Modeling a nanobody against the mannitol-specific phosphotransferase enzyme IIA component

The target was the mannitol-specific phosphotransferase enzyme IIA component from Bacillota, possibly one domain of a longer protein. Enzymes of this family pass a phosphoryl group along the chain that imports and phosphorylates mannitol.

Target sequence: MKNILPIENIFLNLPVMQKEEAIYTAAEVLRKGGYVTEAYYEAMLLKEKECETYIGNGVAIPHGISHSEQEILHSGIAVLQFRTPIDYHGNAVHLVIGIAGKQQEHIAMLSQIACVLQDRENVQKIVECRSRHALAAMLHASVQEGSV

The site lies on helices carrying E20, E21, Y24, T25, E28, V29, K32, Y41 and L45, beside F11 and L12 on a strand and the loop N13 to Q18. It mixes greasy and aromatic surface with several acidic side chains and one lysine, K32.

The binder was a nanobody, a single antibody domain that usually grips its target through three loops, CDR1, CDR2 and CDR3. Both chains are numbered sequentially. The structures were predicted, and whether each mutation raised, lowered or preserved binding was also judged by computation, not measured. The first parent had no pose the modeling could settle on.

Starting binder sequence: QVQLQESGGGLVAAGGSLRLSCAASGNLSNIRSIGWYRQAPGKERELVASIIHGGYTWYADSVKGRFTISRDNAKNTVYLAMASLKPEDTAVYYCAARDIERILENGGDDDPYDYWGQGTQVTVSS

The predicted pose of the binder on its target:
């Protein structure tokens, strides 16, 4: 089973960039890791055009448009952290989390990330994090610590 | 080893037009975006327009509808067509390129704009 969020998919303190560039960067991380084909990037841009993937609290979750599952080879997540926020369709965004989920895993992955990241304190800890391992642990372990 | 060279700057009357060119050379295989920046005296450098992989473009609100960025892949040249110029557009304009592989390999702690041109002056007189 391929790891959904290896530390190689986590990038800290990226330079400010435009929304479409951030989406492309997330898609390229997933492609280089063997999670998606090259065409998944266009599917993510089409989804963003269809509806925004901003979910509040400085977090966006770009993912592919419906009917793009053929471009997903393995379920995976890419995390891009911006300590200086980027403009994401008029919203200040610190975390861009690219998601590729095979159909049944897709809803679970989105729900898990949304649950963790509705808590502003969890977002703040992740935005200030300087260790990829610590960031990965916070995303995995934060569901277990959601009562905090 | 990417080199960027701007041209096309100059003096123009308000309401006029200019087209800036950014000729890129060297190993361009990892260049995913090219942007035009400007810096007015005493101000910080600001991004005014960019073009990324797939041809997608972005414009700062201050130039939207007046400036157009485009790319000629055969010539490895990016253009900034500037119309309806205003005195507040007066600045040195810089072309800059981002190398995605360096950002991904180094974890994002490097200078985000790996390559810069020398700049070209645009002066808009009233």
């Amino acid at each position: 089973m391929k790891n959904i969020l290896p530390i190689e998919n986590i990038f800290l303190n990226l330079p400010v960039m435009q929304k479409e560039e951030a989406i492309y960067t997330a898609a390229e991380v997933l492609r280089k890791g063997g999670y998606v084909t090259e065409a998944y990037y266009e599917a993510m841009l089409l989804k963003e055009k269809e509806c925004e993937t901003y979910i509040g609290n400085g977090v966006a979750i770009p993912h592919g448009i419906s009917h793009s599952e053929q471009e997903i080879l393995h379920s995976g997540i890419a995390v891009l952290q911006f300590r200086t926020p980027i403009d994401y369709h008029g919203n200040a965004v610190h975390l861009v989390i690219g998601i590729a989920g095979k159909q049944q895993e897709h809803i679970a992955m989105l729900s898990q990330i949304a649950c963790v990241l509705q808590d502003r304190e969890n977002v703040q800890k992740i935005v200030e994090c300087r260790s990829r391992h610590a960031l990965a642990a916070m995303l995995h372990a934060s569901v277990q610590e959601g009562s905090v | 080893q990417v080199q960027l060279q701007e041209s096309g700057g100059g003096l123009v009357a308000a309401g006029g037009s200019l087209r800036l060119s950014c000729a890129a050379s060297g190993n361009l295989s990892n260049i995913r975006s090219i942007g035009w920046y400007r810096q007015a005296p005493g101000k910080e450098r600001e991004l005014v327009a960019s073009i990324i992989h797939g041809g997608y473009t972005w414009y700062a609100d201050s130039v939207k509808g007046r400036f157009t960025i485009s790319r000629d892949n055969a010539k490895n040249t990016v253009y900034l067509a500037m119309a309806s110029l205003k005195p507040e557009d007066t600045a040195v304009y810089y072309c800059a390129a981002r190398d995605i592989e360096r950002i991904l390999e180094n974890g994002g702690d490097d200078d985000p704009y790996d390559y810069w041109g020398q700049g070209t002056q645009v002066t808009v007189s009233s």

The first mutant carried W58Q, in CDR2. The modeled complex suggested that W58Q, versus the parent, loosened binding to the target. Neither W58 nor Q58 had a dependable pose, so no contact explains the result. The swap gave up a large aromatic surface for a smaller polar side chain. The parent stayed.

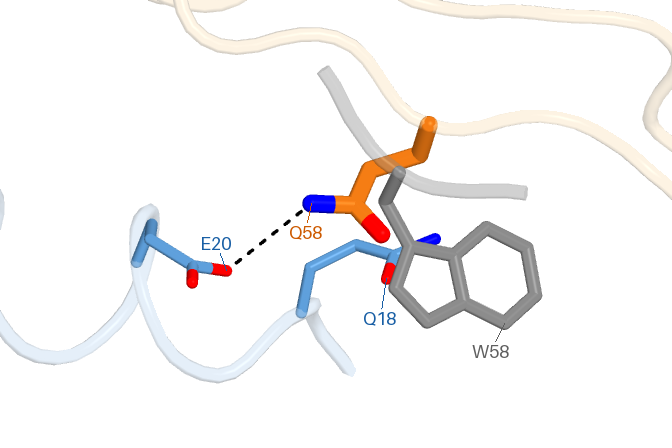
W58Q with the old side chain in gray, the new one in orange and target residues Q18 and E20 in blue. Dashes in these pictures mark polar contacts in a single prediction; the text counts only contacts that most of the models share.

The next mutant joined G55D in CDR2 to D110G in CDR3. When G55D+D110G was modeled, the complex with the target was predicted to be stabilized. Neither D55 nor G110 held a lasting contact with the target, so the contacts do not explain the gain, and the two mutations cannot be credited separately. The double mutant became the parent.

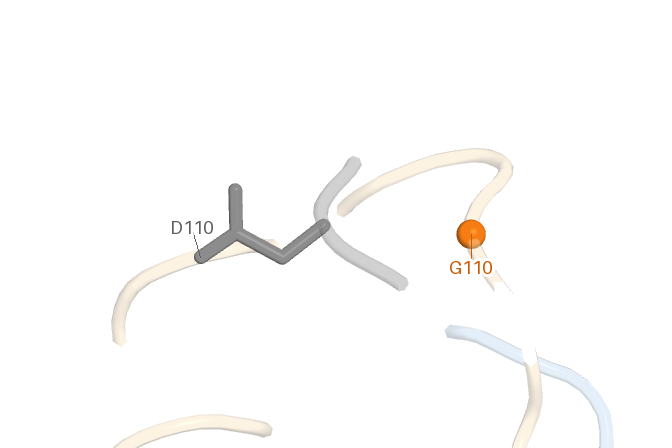
D110G, with the old binder laid onto the new pose and no target residue close enough to draw.

R98E changed a CDR3 residue. The R98E mutation was predicted to compromise affinity for the target. In the parent, R98 made a hydrogen bond to the backbone of target V16, and packed against E21 while forming a salt bridge with it. E98 instead put a negative charge near the negative E21, and repulsion there probably contributed to the loss. The parent stayed.

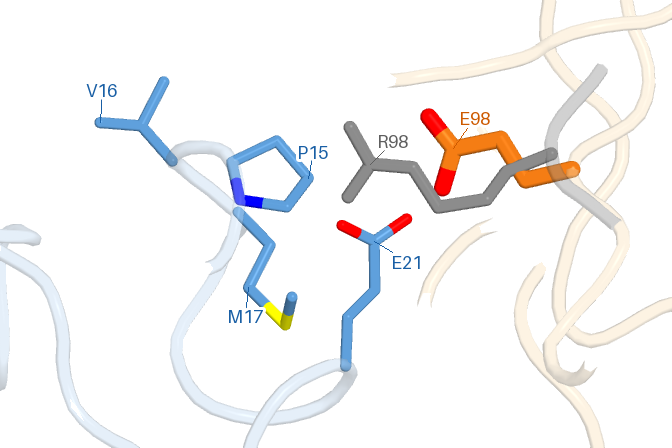
R98E beside target residues P15, V16, M17 and E21.

R98M+Y113K altered two CDR3 positions. The modeled complex suggested that R98M+Y113K, versus the parent, did not change binding to the target. M98 lost the hydrogen bond and salt bridge of R98 and only grazed E21; residue 113 had no lasting target contact before or after. The lost contacts do not account for the even result, though an uncharged methionine at least avoids repelling E21. The parent stayed.

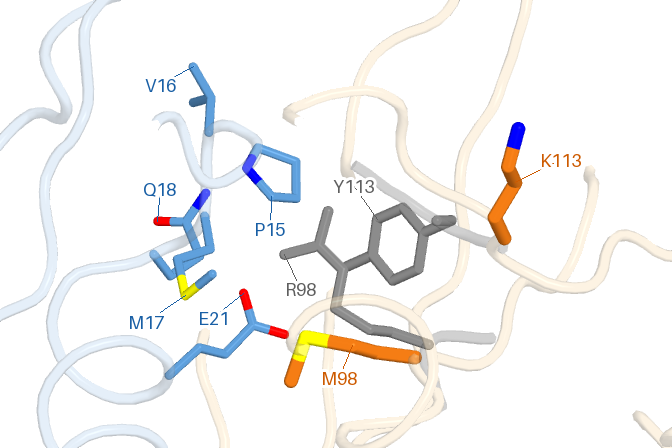
R98M and Y113K beside target residues P15, V16, M17, Q18 and E21.

R98W put a bulky aromatic at the same CDR3 position. When R98W was modeled, the complex with the target was predicted to be strongly destabilized. The arginine's bonds to V16 and E21 had no dependable replacement, because the mutant's pose was uncertain. Tryptophan cannot supply the positive charge that met E21, which may be part of the reason. The parent stayed.

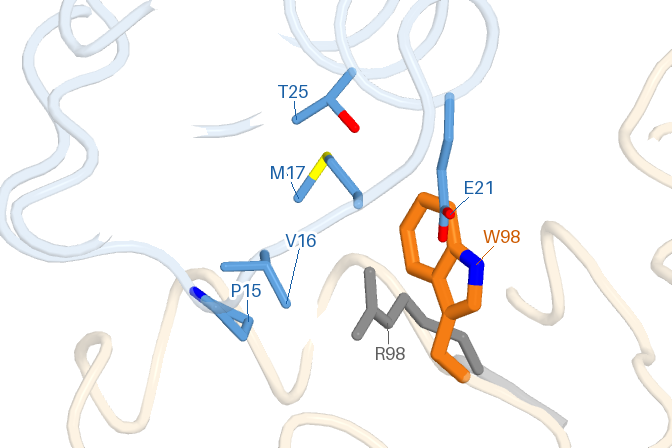
R98W, laid onto the earlier design's pose, beside target residues P15, V16, M17, E21 and T25.

R98Y+I103E+D109L changed three CDR3 residues together. The R98Y+I103E+D109L mutations were predicted to compromise affinity for the target severely. In the parent, R98 bonded to V16 and E21, I103 packed on P15, and D109 lightly touched N13; the mutant had no reliable pose for any of the three. Placing a charged glutamate where isoleucine met proline looks unfavorable, but the shares of the three mutations cannot be separated. The parent stayed.

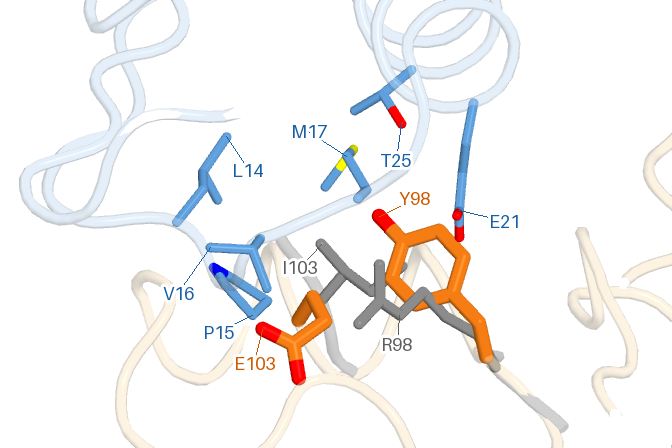
R98Y and I103E, laid onto the earlier design's pose, beside target residues L14, P15, V16, M17, E21 and T25.

S50P fell in CDR2. The modeled complex suggested that S50P, versus the parent, loosened binding to the target. S50 had made only slight contact with target Q18, and P50 had no confident placement. Proline's restricted backbone may suit this position poorly, but the small contact lost explains little. The parent stayed.

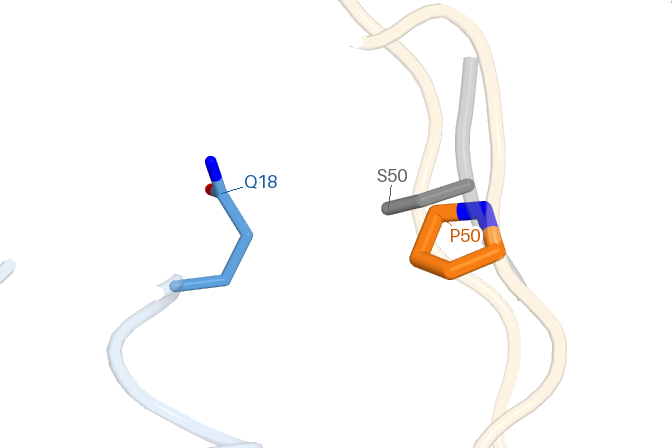
S50P beside target residue Q18.

I52V trimmed a greasy CDR2 side chain. When I52V was modeled, the complex with the target was predicted to be stabilized. I52 had packed on E20 and E21; V52 packed on Q18 and E21. Nearby, S50 gained hydrogen bonds to Q18 through both its side chain and its backbone, and Y56 gained one to K49, while H53 lost its packing on Y24. The smaller valine may have let the loop settle into those polar contacts. I52V was carried forward as the parent.

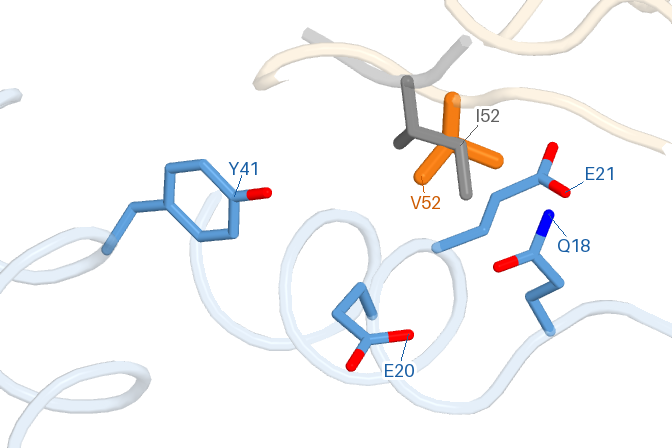
I52V beside target residues Q18, E20, E21 and Y41.

R98K returned to CDR3, exchanging one positive side chain for another. The R98K mutation was predicted to compromise affinity for the target severely. R98 was still bonded to the V16 backbone and salt-bridged to E21, whereas K98 had no trustworthy pose. Lysine keeps the charge but lacks arginine's broader hydrogen-bonding group, so charge alone was probably not enough. The parent stayed.

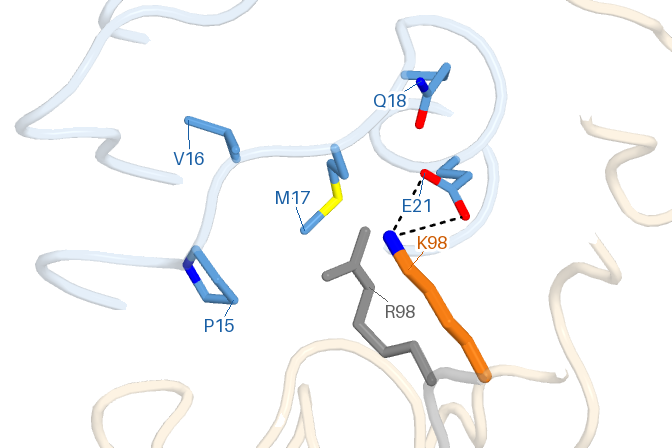
R98K beside target residues P15, V16, M17, Q18 and E21.

H53K altered CDR2. The modeled complex suggested that H53K, versus the parent, did not change binding to the target. H53 packed on Y41, while K53 made only light contact with it. Elsewhere, the binder's D109 gained a hydrogen bond to N13 and its Y56 lost the one to K49. Such a trade of contacts could leave the balance level. The parent stayed.

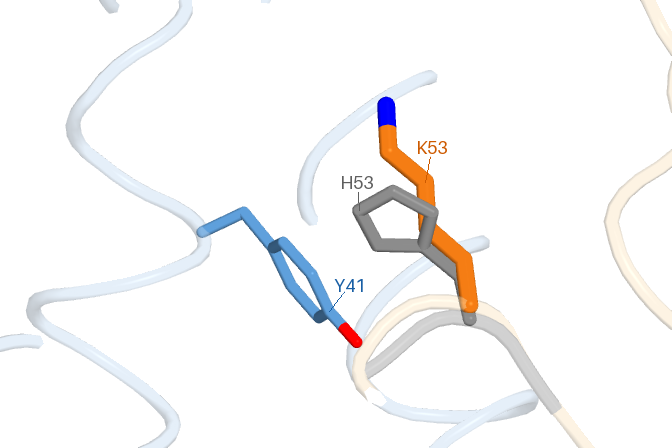
H53K beside target residue Y41.

R32F replaced a charged CDR1 side chain with an aromatic one. When R32F was modeled, the complex with the target was predicted to be strongly stabilized. R32 had packed on Y24; F32 packed on both Y24 and E21. V52 now reached E20, while H53 packed on Y24 and its backbone hydrogen-bonded to Y41. The bonds from S50 to Q18 and the packing of V52 on Q18 were lost. Phenylalanine's flat, greasy ring probably suits the aromatic Y24 better than a charged chain does. R32F joined the parent.

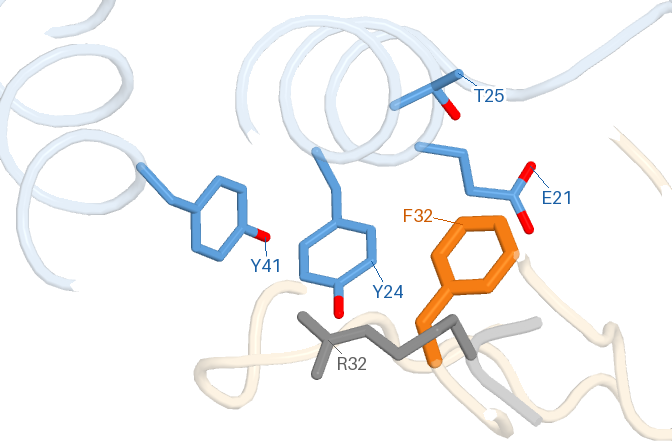
R32F beside target residues E21, Y24, T25 and Y41.

D114N removed a negative charge near the end of CDR3. The D114N mutation was predicted to spare affinity for the target. Neither D114 nor N114 had a lasting target contact, which fits the lack of effect. The parent stayed.

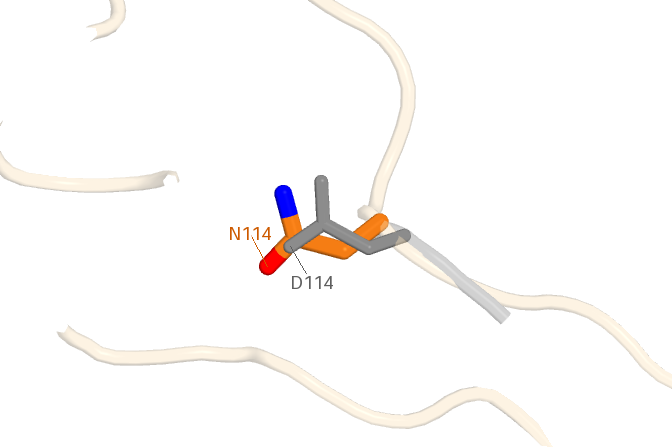
D114N, with no target residue close enough to draw.

F32M+Y56L+L104D touched all three CDRs. The modeled complex suggested that F32M+Y56L+L104D, versus the parent, greatly loosened binding to the target. The binder took a different pose. F32 had packed on E21 and Y24, but M32 met L14; Y56 had packed on E20 and L45, but L56 met F11, E28 and V29; L104 had packed on F11, V29 and K32, but D104 met T84. Charged aspartate is a poor match for the greasy part of L104's old surroundings, though the blame cannot be divided among the three. The parent stayed.

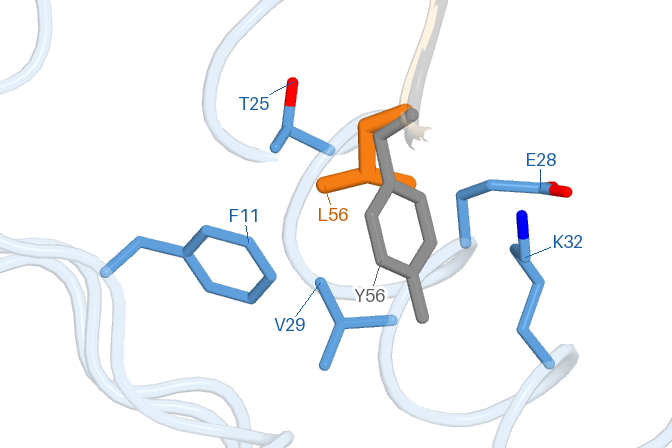
Y56L, with the old binder laid onto the new pose, beside target residues F11, T25, E28, V29 and K32.

F32K+V52I paired a CDR1 mutation with one in CDR2. When F32K+V52I was modeled, the complex with the target was predicted to be strongly destabilized. K32 kept packing on Y24 but not on E21, whereas I52 packed on E20 and E21 just as V52 had. R98 and I103 also lost their packing on M17. Losing the aromatic ring at 32 is a plausible cause, but the pair was not separated. The parent stayed.

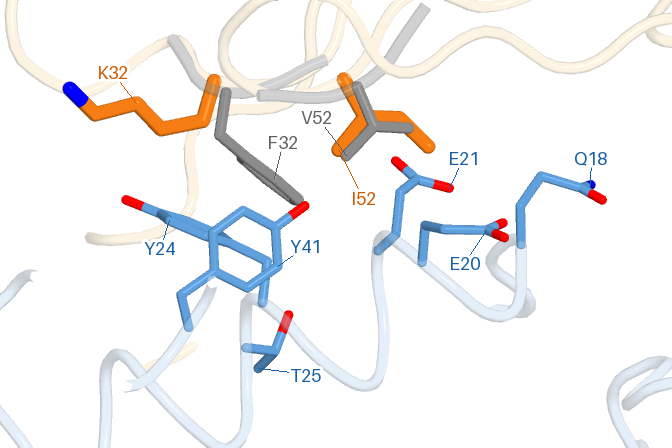
V52I and F32K beside target residues Q18, E20, E21, Y24, T25 and Y41.

I103V shortened a greasy CDR3 side chain. The I103V mutation was predicted to spare affinity for the target. I103 had packed on P15 and M17; V103 made only light contact with L14 and M17, and R98 lost its packing on M17. Valine is still greasy, which may be why the thinner contact cost nothing overall. The parent stayed.

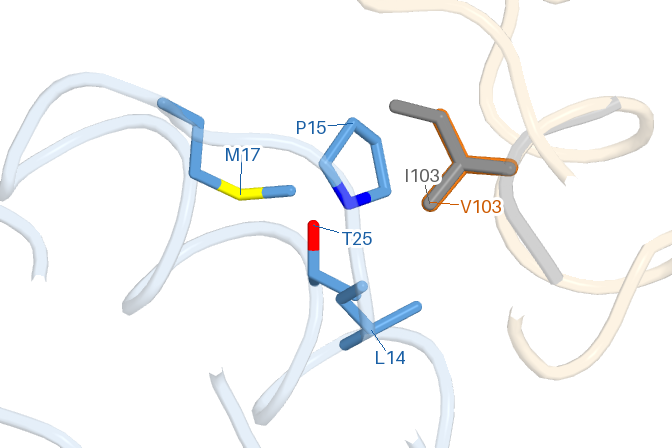
I103V beside target residues L14, P15, M17 and T25.

F32Y kept the CDR1 ring and added a hydroxyl. The modeled complex suggested that F32Y, versus the parent, loosened binding to the target. Y32 still packed on E21 and Y24, but in CDR3 I103 lost M17, L104 lost V29, and G108 lost a backbone-to-backbone hydrogen bond with N13. The added polar group may fit less comfortably in this packed spot. The parent stayed.

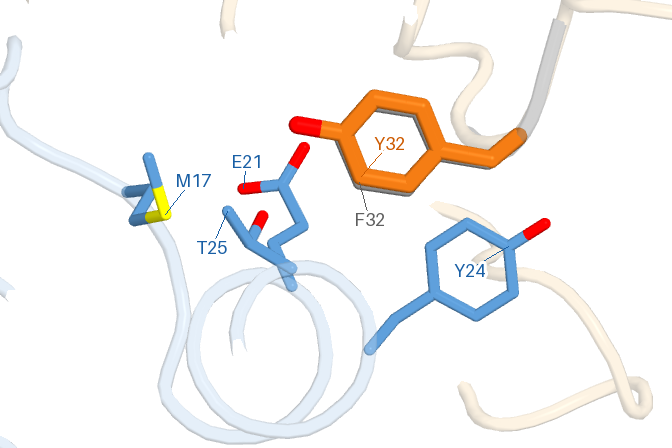
F32Y beside target residues M17, E21, Y24 and T25.

Y56P+E101D+I103V combined one CDR2 mutation with two in CDR3. When Y56P+E101D+I103V was modeled, the complex with the target was predicted to be stabilized. P56 packed on E20 and L45 as Y56 had, and D101 kept the salt bridge that E101 made with K32. V103 held P15 but not M17, and R98 again lost M17. The contacts therefore show no clear source for the gain. I103V had been neutral alone, so Y56P, E101D or the combination may matter. The triple mutant became the parent.

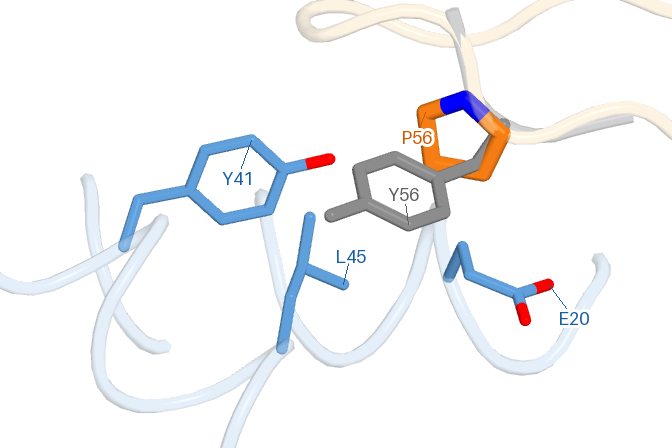
Y56P beside target residues E20, Y41 and L45.

H53E+P56S+R98N changed two CDR2 residues and one in CDR3. The H53E+P56S+R98N mutations were predicted to compromise affinity for the target severely. E53 kept H53's packing on Y24 and Y41 and its backbone hydrogen bond to Y41. S56 held E20 but lost L45, and N98 kept only a hydrogen bond to E21, without the salt bridge or the bond to the V16 backbone. G107 gained a backbone bond with L12 and Y113 packed on P15, while G108 lost its bond with N13. The missing charge at 98 is a likely contributor, but three mutations moved together. The parent stayed.

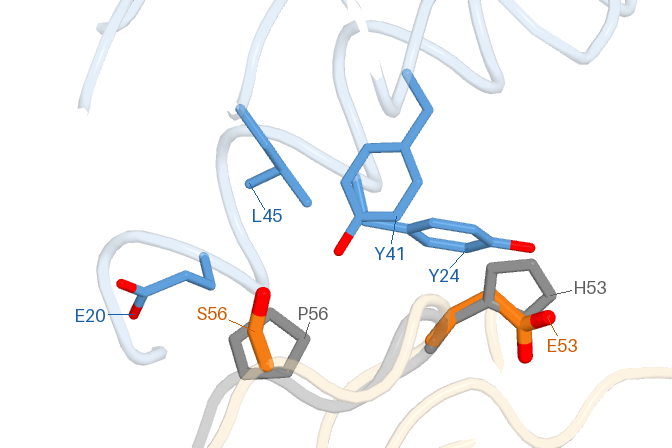
H53E and P56S beside target residues E20, Y24, Y41 and L45.

The overall best was therefore the mutant carrying Y56P+E101D+I103V on top of G55D, D110G, I52V and R32F. It was predicted to bind far better than the starting design, with a confident modeled interface.

Final binder sequence: QVQLQESGGGLVAAGGSLRLSCAASGNLSNIFSIGWYRQAPGKERELVASIVHGDPTWYADSVKGRFTISRDNAKNTVYLAMASLKPEDTAVYYCAARDIDRVLENGGDGDPYDYWGQGTQVTVSS

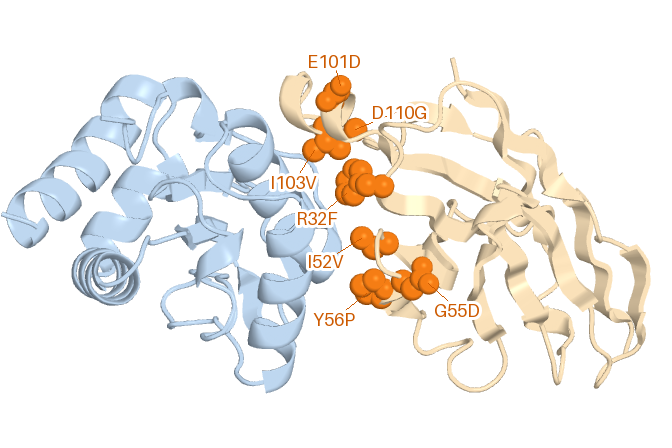
The whole final complex, with the target in pale blue, the binder in pale orange and the side chains that differ from the start as orange spheres.

For this target, the predictions favor a binder that sets an aromatic, greasy side chain against Y24 and E21, as F32 does; tyrosine there was worse, and lysine or methionine failed in combinations. They favor arginine at 98, joined to E21 and the V16 backbone. Glutamate, tryptophan and lysine were each worse there, while methionine, tested alongside Y113K, held level, so arginine looks preferred but not strictly required. Position 52 wants a small greasy side chain: valine beat isoleucine when tested alone. Position 103 should stay greasy, with valine and isoleucine about equal against P15 and its neighbors. L104, packed on F11, V29 and K32, is probably best left greasy, and an acid at 101 can pair with K32, although neither position was tested alone. Proline at 56 sits well against E20 and L45, but its own value remains unproven. Position 53 tolerated lysine, so its histidine seems less critical. The main things to avoid are a negative charge facing E21, proline at 50, and the loss of the tryptophan at 58, which packs on Q18 in the final model.